# Mutating a nanobody against Chlamydia ribosomal protein bS1

The target was the S1 motif domain of small ribosomal subunit protein bS1 from Chlamydia trachomatis serovar D.

Target sequence: GSDISGVVTKITAFGAFVELQNGIEGLIHVSELSEKPFAKIEDVLSIGDKVSAKVIKLDPDHKKVSLSIK

Starting nanobody, numbered sequentially along the chain: QVQLQESGGGLVQAGGSLRLTCALSERVSDDYILGWFRQPPGKEREFVASLDLGTGIAHYTDSVKGRFTISRDNAENTLYLQMNSLKTEDTAVYYCAALNIPPGGSSPGIEYWGQGTQVTVSS

Predicted complex (target, then binder):
């Protein structure tokens, strides 16, 4: 649940990849981008955007970080 | 290279059910998220459902919650979307997709897409 800063590095249909301050890559799932409806992910985020995201799940076995900006 | 092929689309009356099937050309690891997207007529493609293979967590767009279920066959390279209580607004081309999320790397994930299957819900 902690906030962490990062920069958007890639947009996919499933969501946005974010390079975090510690150098680890996380994913903001498309369902975690906004509480309000949006037509496309590029309406909410762009590559290069700085974001502050909440960590919603760590999966140390797969070294994955799931993020939310809602 | 993972190849995806959808099947199970068709014409169905409102209130009816369909099950979509996505065949993957090879077994994929727990590093993948699998999903369904749809493109309604005259609209942009939108997210429907996803299944994270590592965590088992499923996500659904609000308009399909309680009606659609995403699942995977443990023994097969197959993803399903069970669609119940269909509405005319569910009419769309449905796409199966996969995203590889390699652990701990700086390399971005790779997306794979099927060709789509038409679902038409008549009133």
């Amino acid at each position: 649940g902690s906030d962490i800063s990062g920069v958007v590095t890639k947009i996919t249909a499933f969501g946005a990849f974010v390079e975090l301050q510690n150098g680890i890559e996380g994913l903001i799932h498309v369902s975690e981008l906004s509480e309000k409806p949006f037509a496309k992910i590029e309406d909410v985020l762009s590559i290069g955007d700085k974001v502050s995201a909440k960590v919603i799940k760590l999966d140390p076995d797969h070294k994955k970080v799931s993020l939310s900006i809602k | 290279q993972v190849q995806l092929q959808e099947s199970g689309g068709g014409l169905v009356q409102a209130g009816g059910s369909l099950r979509l099937t996505c065949a993957l050309s090879e077994r994929v690891s727990d590093d993948y998220i699998l999903g369904w997207f749809r493109q309604p007529p005259g609209k942009e493609r939108e997210f429907v459902a996803s299944l994270d293979l590592g965590t088992g967590i499923a996500h659904y767009t609000d308009s399909v919650k309680g009606r659609f279920t995403i699942s995977r066959d443990n023994a097969e390279n197959t993803l399903y979307l069970q669609m119940n209580s269909l509405k005319t607004e569910d009419t769309a081309v449905y796409y199966c997709a996969a995203l590889n999320i390699p652990p701990g790397g700086s390399s971005p994930g790779i997306e794979y897409w099927g060709q789509g299957t038409q679902v038409t819900v008549s009133s």

All structures and binding effects described here were computed, not measured.

## P103Y+E111L

Compared with the starting baseline, P103Y+E111L showed a predicted loss of affinity. The binder's CDR3 residue Pro103 had rested against target His62, while Glu111 met target Thr12 and hydrogen-bonded to the Ala13 backbone. Leucine cannot make that side-chain bond, but the mutant could not be placed reliably, leaving the cause uncertain.

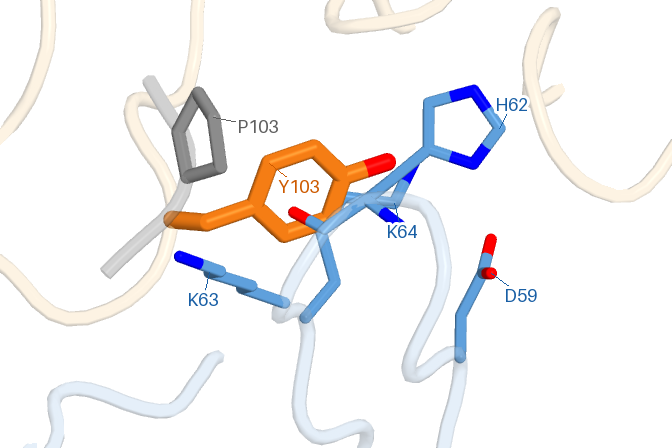
P103Y overlaid on the baseline pose near target His62 and Lys63, with the old side chain gray, the new one orange and target residues blue. Only one of the repeated predictions is pictured each time, with dashes for its possible hydrogen bonds; the text goes by what most predictions agree on, which may be fewer bonds.

## D30L+I33G

The D30L+I33G variant was expected to bind more weakly than the baseline. In CDR1, Asp30 had only grazed target His62 and Lys64, whereas Ile33 lay against target Phe14. Glycine removed that hydrophobic side chain, a plausible cost, although no dependable structure emerged.

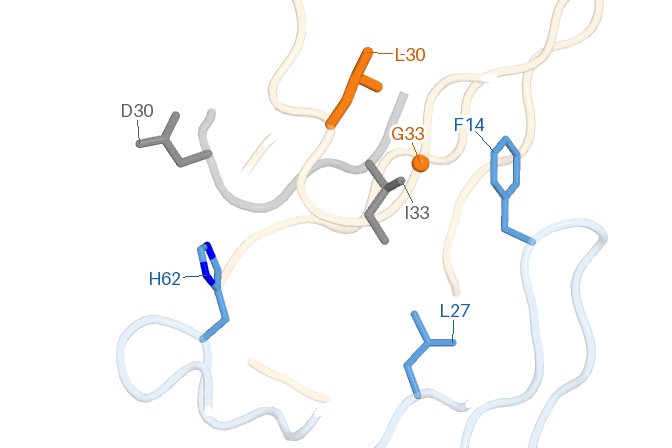
I33G and D30L with target Phe14, Leu27 and His62.

## D31Q+S50N

With D31Q+S50N applied, modelled binding weakened. The binder's Asp31 had hardly reached target His62, but Ser50 in CDR2 both touched target Phe14 and hydrogen-bonded to His29. The mutant's position was too uncertain to show what the longer amides did.

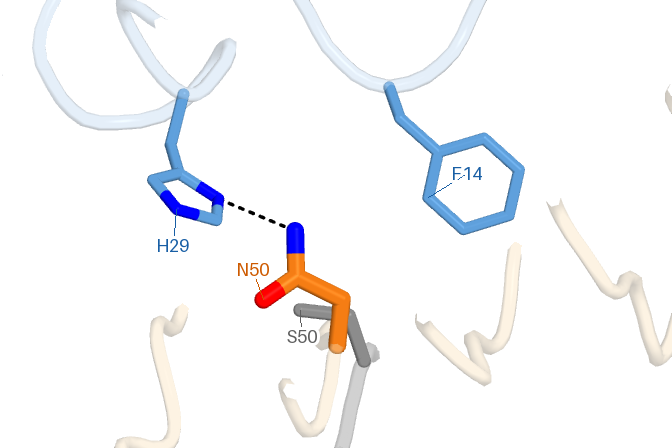
S50N beside target Phe14 and His29.

## L34F+L99F

L34F+L99F sharply weakened predicted affinity. Leu34 in CDR1 had been marginal to target Phe14, while Leu99 in CDR3 covered target Thr12, Phe14 and Phe17. Both mutations added aromatic bulk, but without a trustworthy pose neither could be singled out.

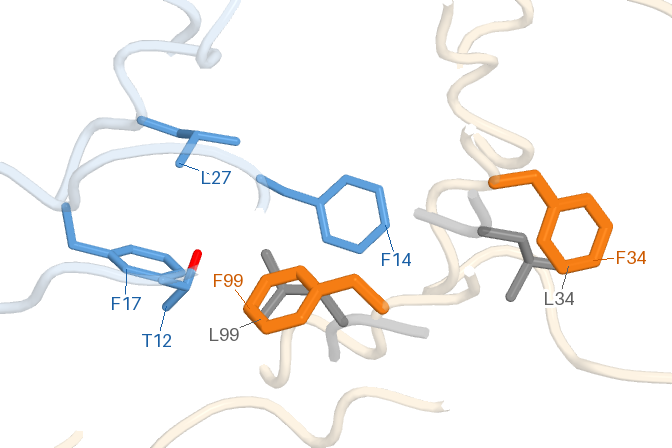
L99F and L34F with target Thr12, Phe14, Phe17 and Leu27.

## S50Y+G109R

Relative to the baseline, S50Y+G109R lost predicted affinity. The binder's Tyr50 kept serine's contacts and added a hydrogen bond to target Ser31. In CDR3, Arg109 traded glycine's backbone hydrogen bond to target Lys10 for packing on Lys10 and Phe17 and a salt bridge with Glu25.

However, the binder's Phe47 and His59 stopped packing on target His29, and its Ile57 left target Lys57. The larger residues may have gained contacts by displacing their neighbours.

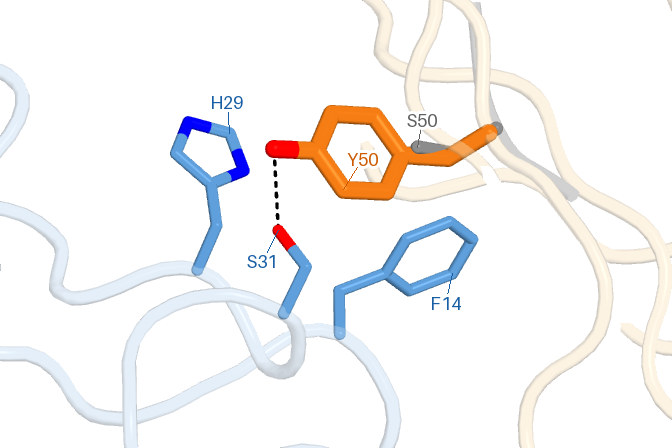
S50Y with target Phe14, His29 and Ser31.

## A97D+L99F

The A97D+L99F variant was predicted to bind on par with the baseline and was not kept. In CDR3, Asp97 still touched target Phe14, and Phe99 met the same residues as leucine, although the loop lost contacts with target Lys10 and Lys64. Phenylalanine could therefore fit at 99, suggesting that Phe34, or the combination, had caused the earlier drop.

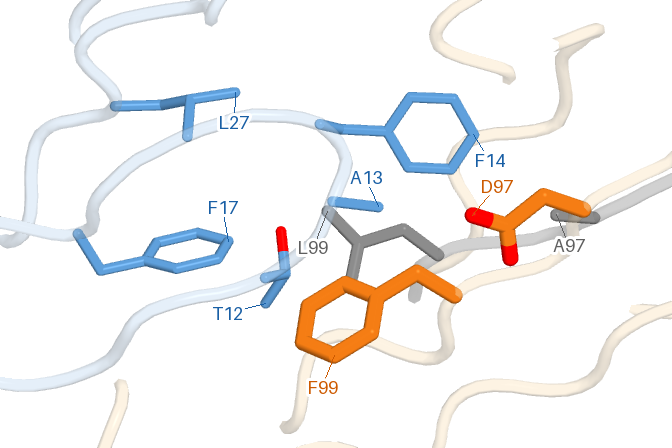
L99F and A97D with target Thr12, Ala13, Phe14 and Phe17.

## A98K+E111Y

When A98K+E111Y was applied, modelled binding weakened greatly. Ala98 in CDR3, which had just brushed target Phe14, became long and charged, and the binder again gave up the Glu111 carboxylate that bonded to target Ala13. Either might have mattered, since no reliable complex was obtained.

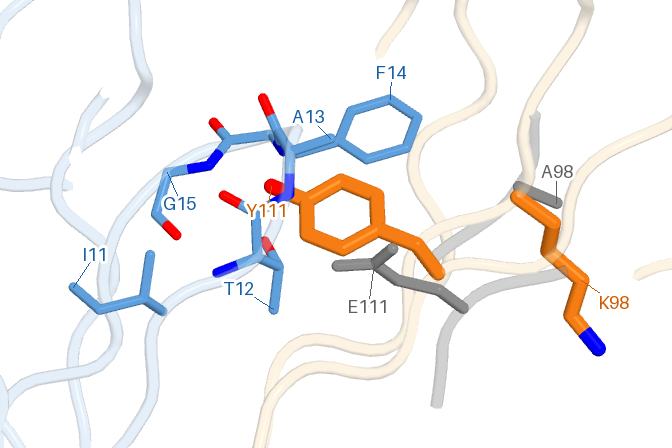
E111Y and A98K overlaid on the baseline pose near target Thr12, Ala13 and Phe14.

## I57V+G105D

I57V+G105D left predicted affinity about where it was, and the baseline stayed. The shorter Val57 in CDR2 nearly lost touch with target Lys57, and Asp105 in CDR3 found no lasting partner. The binder's Ile101 left target Lys64, while framework Glu44 gained a salt bridge with target Lys40, so small changes may have cancelled.

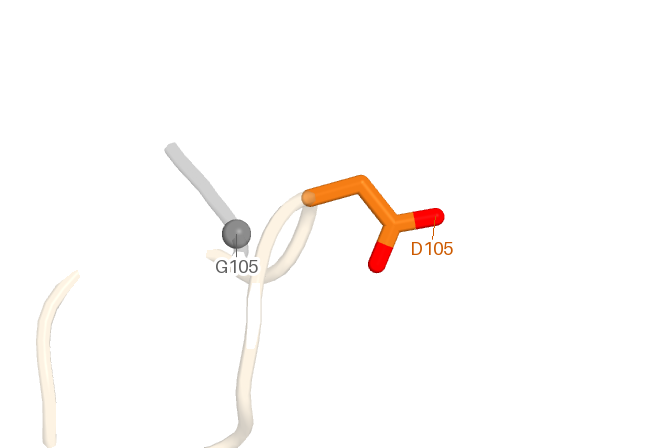
G105D, with no target residue close enough to be drawn.

## G54N+L99V

Against the baseline, G54N+L99V showed lower computed affinity. Asn54 in CDR2 gained a hydrogen bond to target Asp59, but Val99 no longer reached target Phe17, and the binder's Ile101 lost target Lys64. New framework contacts with target Ala39 and Phe14 did not compensate, suggesting that position 99 needed enough length to span both phenylalanines.

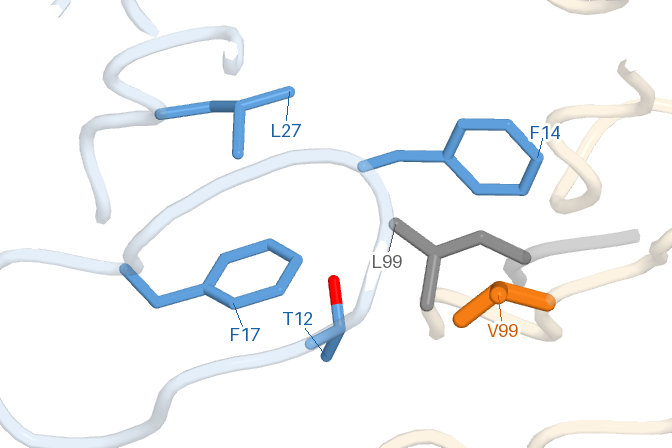
L99V with target Thr12, Phe14 and Phe17.

## G54S+T55D

The G54S+T55D variant was expected to bind more strongly and became the baseline. In CDR2, glycine had scarcely touched target His62, whereas Ser54 packed against it and hydrogen-bonded to target Lys64. Asp55 turned threonine's simple contact with target Lys57 into a salt bridge.

The binder's Asp30 also gained a hydrogen bond to His62, while its Ile57 lost target Lys57. Small polar and acidic side chains appeared to suit this lysine-rich edge, though the two contributions could not be separated.

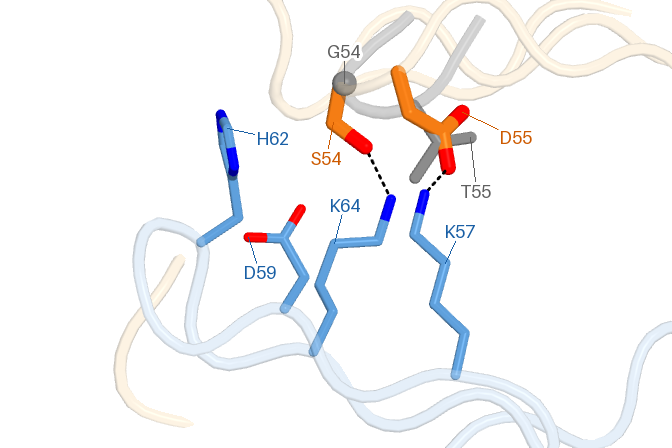
G54S and T55D with target Lys57, Asp59, His62 and Lys64.

## I101T+P108L

With I101T+P108L applied, predicted binding strengthened, and both CDR3 mutations were carried forward. Thr101 kept isoleucine's contact with target Phe17, and its hydroxyl allowed a hydrogen bond to target Lys64, which the binder's Ser54 relinquished. Where proline had leaned on target Lys10, Leu108 bonded to it through the backbone and packed on Phe17 and Glu25.

The binder's Pro103 also picked up target Lys63. Fuller coverage of the Phe17 ring may have helped.

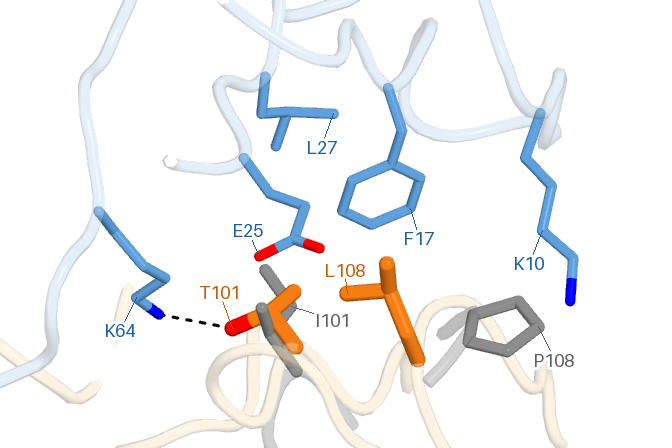
I101T and P108L with target Lys10, Phe17, Glu25 and Lys64.

## L99F+E111D

L99F+E111D greatly reduced predicted affinity. The binder's Phe99 added contact with target Lys10, and Asp111 retained the bond to target Ala13. Elsewhere, Leu108 lost its bond to Lys10, Pro103 left target Lys63, and Asp55 packed less on target Lys57 while approaching the like-charged target Asp59.

Despite some regained CDR2 contacts, the binder seemed to sit less favourably. Phe99 had been tolerated once, which cast suspicion on the shorter acid, but only in a different background.

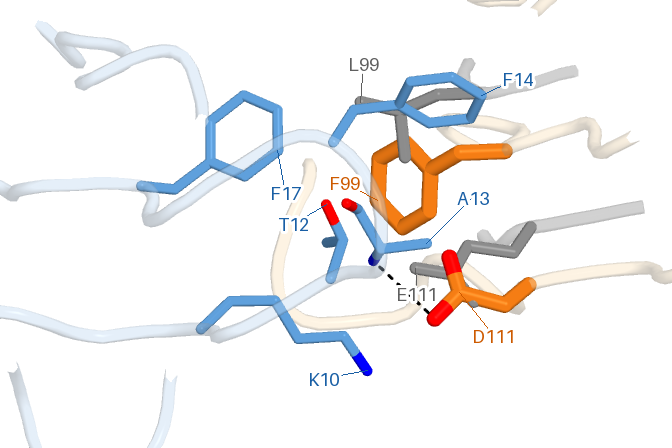
L99F and E111D with target Lys10, Thr12, Ala13, Phe14 and Phe17.

## S50A+D55N

Compared with the baseline, S50A+D55N showed a large predicted loss of affinity. The binder's Ala50 still touched target Phe14 but lacked the hydroxyl that bonded to His29, and neutral Asn55 gave up the salt bridge with target Lys57. CDR3 also lost contacts with target Lys10, Phe17 and Lys63. Removing both polar anchors probably loosened the wider interface.

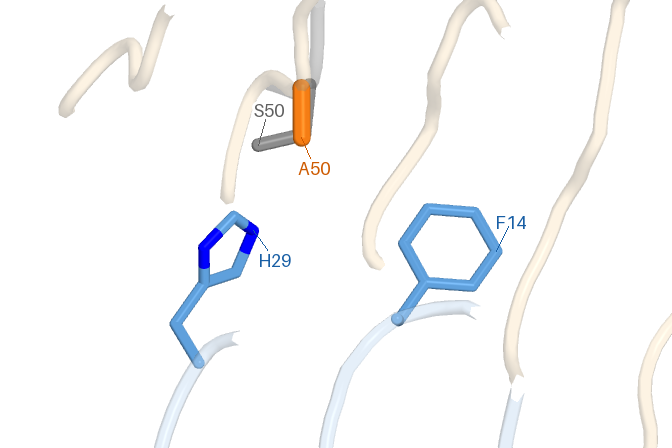
S50A beside target Phe14 and His29.

## D31E+S50N

The D31E+S50N variant was predicted to bind more weakly than the baseline. The binder's Glu31 remained peripheral, while Asn50 kept the contact with target Phe14 and the hydrogen bond to His29, even adding packing there. These contacts did not explain the loss, although every mutant replacing Ser50 had fared worse.

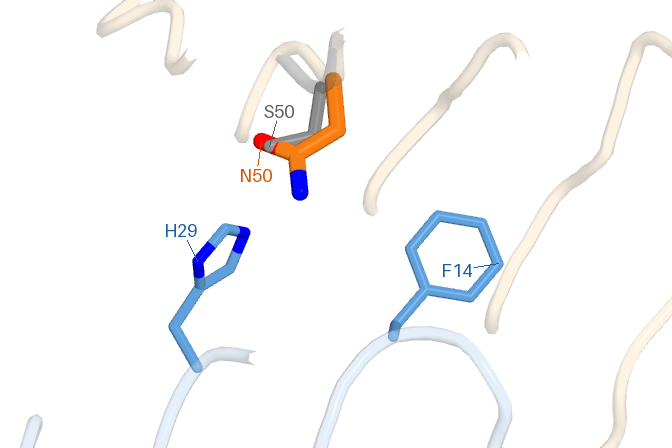
S50N with target Phe14 and His29.

## L34V+L99G

When L34V+L99G was applied, computed binding fell steeply. Glycine removed the binder side chain that had bridged target Thr12, Phe14 and Phe17, echoing the Val99 result. Val34 might also have disturbed the nanobody's core, and no credible pose was available to distinguish these explanations.

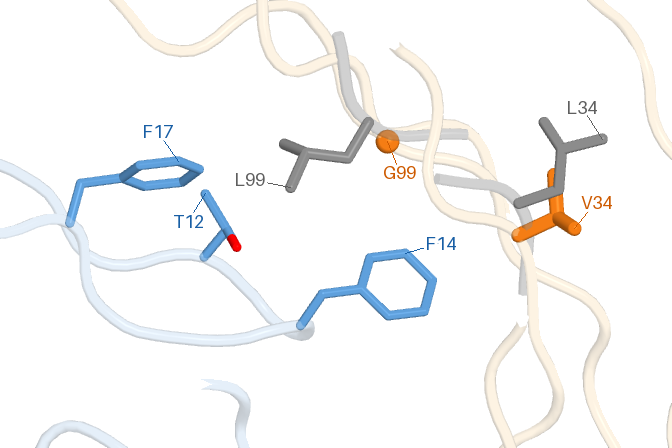
L99G and L34V with target Thr12, Phe14 and Phe17.

## H59S+S107E

H59S+S107E improved predicted affinity and became the baseline. In CDR2, His59 had packed against target His29, whereas Ser59 only skimmed His29 and Ser31. Neither serine nor glutamate at CDR3 position 107 held a steady target contact. The contacts thus left the gain unexplained, with relieved crowding or longer-range attraction to target lysines as possibilities.

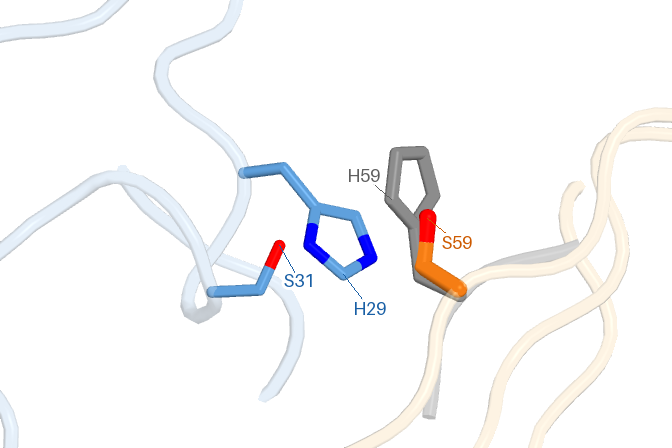
H59S beside target His29 and Ser31.

## D30T+L108R

Relative to the baseline, D30T+L108R showed essentially unchanged predicted affinity and was not adopted. The binder's Thr30 hydrogen-bonded to target His62. Arg108 preserved leucine's packing on target Phe17 and Glu25 and added a salt bridge with Glu25. Such exposed polar interactions may have barely repaid the cost of shedding water.

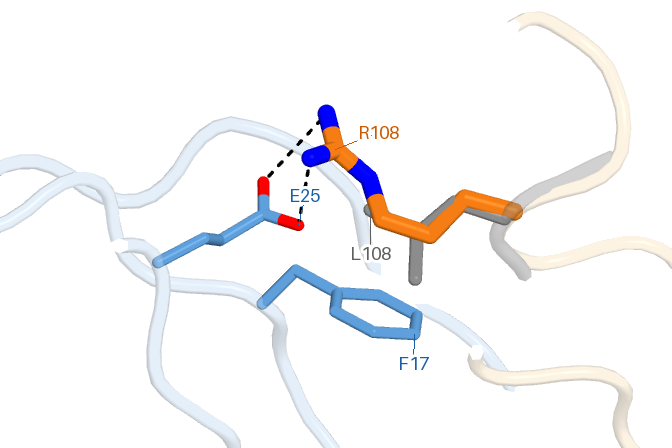
L108R with target Phe17 and Glu25.

## A98M+P103Y

The A98M+P103Y variant was expected to bind more weakly, so the baseline stood. The binder's Met98 remained marginal to target Phe14, and Tyr103 touched target Lys63 as proline had. Yet the binder's Ser50 lost Phe14 and its Thr101 lost target Phe17, suggesting that added bulk or lost proline rigidity had shifted the fit.

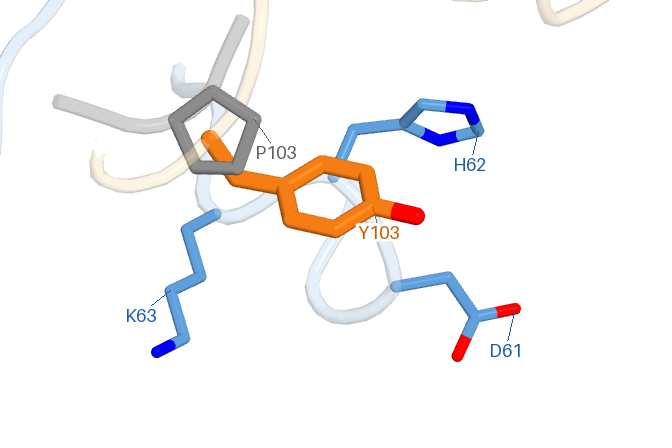
P103Y near target Asp61, His62 and Lys63.

## What the target wanted from a binder

The best design carried G54S+T55D+H59S+I101T+S107E+P108L. It had a confidently modelled interface and was predicted to bind far better than the starting nanobody.

Final sequence: QVQLQESGGGLVQAGGSLRLTCALSERVSDDYILGWFRQPPGKEREFVASLDLSDGIASYTDSVKGRFTISRDNAENTLYLQMNSLKTEDTAVYYCAALNTPPGGSELGIEYWGQGTQVTVSS

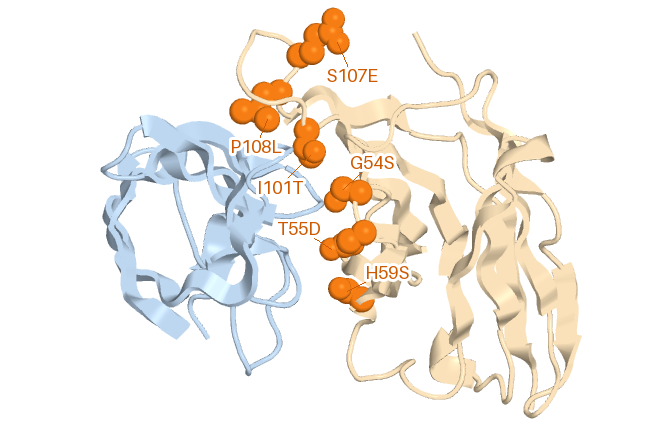
The final complex, with the target pale blue, the binder pale orange and the mutated side chains as orange spheres.

The predictions favoured hydrophobic coverage of target Phe14 and Phe17. The binder's Ile33, Phe37 and Ala97 met Phe14, Thr101 and Leu108 met Phe17, and Leu99 spanned both. Framework Trp113 and Phe47 extended the contact to target Ala13, His29 and Val30. Position 108 appeared to accept either leucine or arginine's long side chain.

Around that centre, the predictions favoured specific polar partners: Ser50 for target His29, Glu111 for the target Ala13 backbone, Asp55 for target Lys57 and Ser54 beside target His62. Ser59 and Glu107 belonged to the best combination for less obvious reasons.

The changes to avoid, on these predictions, were shortening Ile33 or Leu99, enlarging Ala98, neutralising Asp55, and replacing Leu34, Ser50, Pro103 or Glu111. Because mutations came in pairs, each warning remained an inference. Extra hydrogen bonds and salt bridges did not by themselves ensure a predicted gain, particularly when existing packing was lost.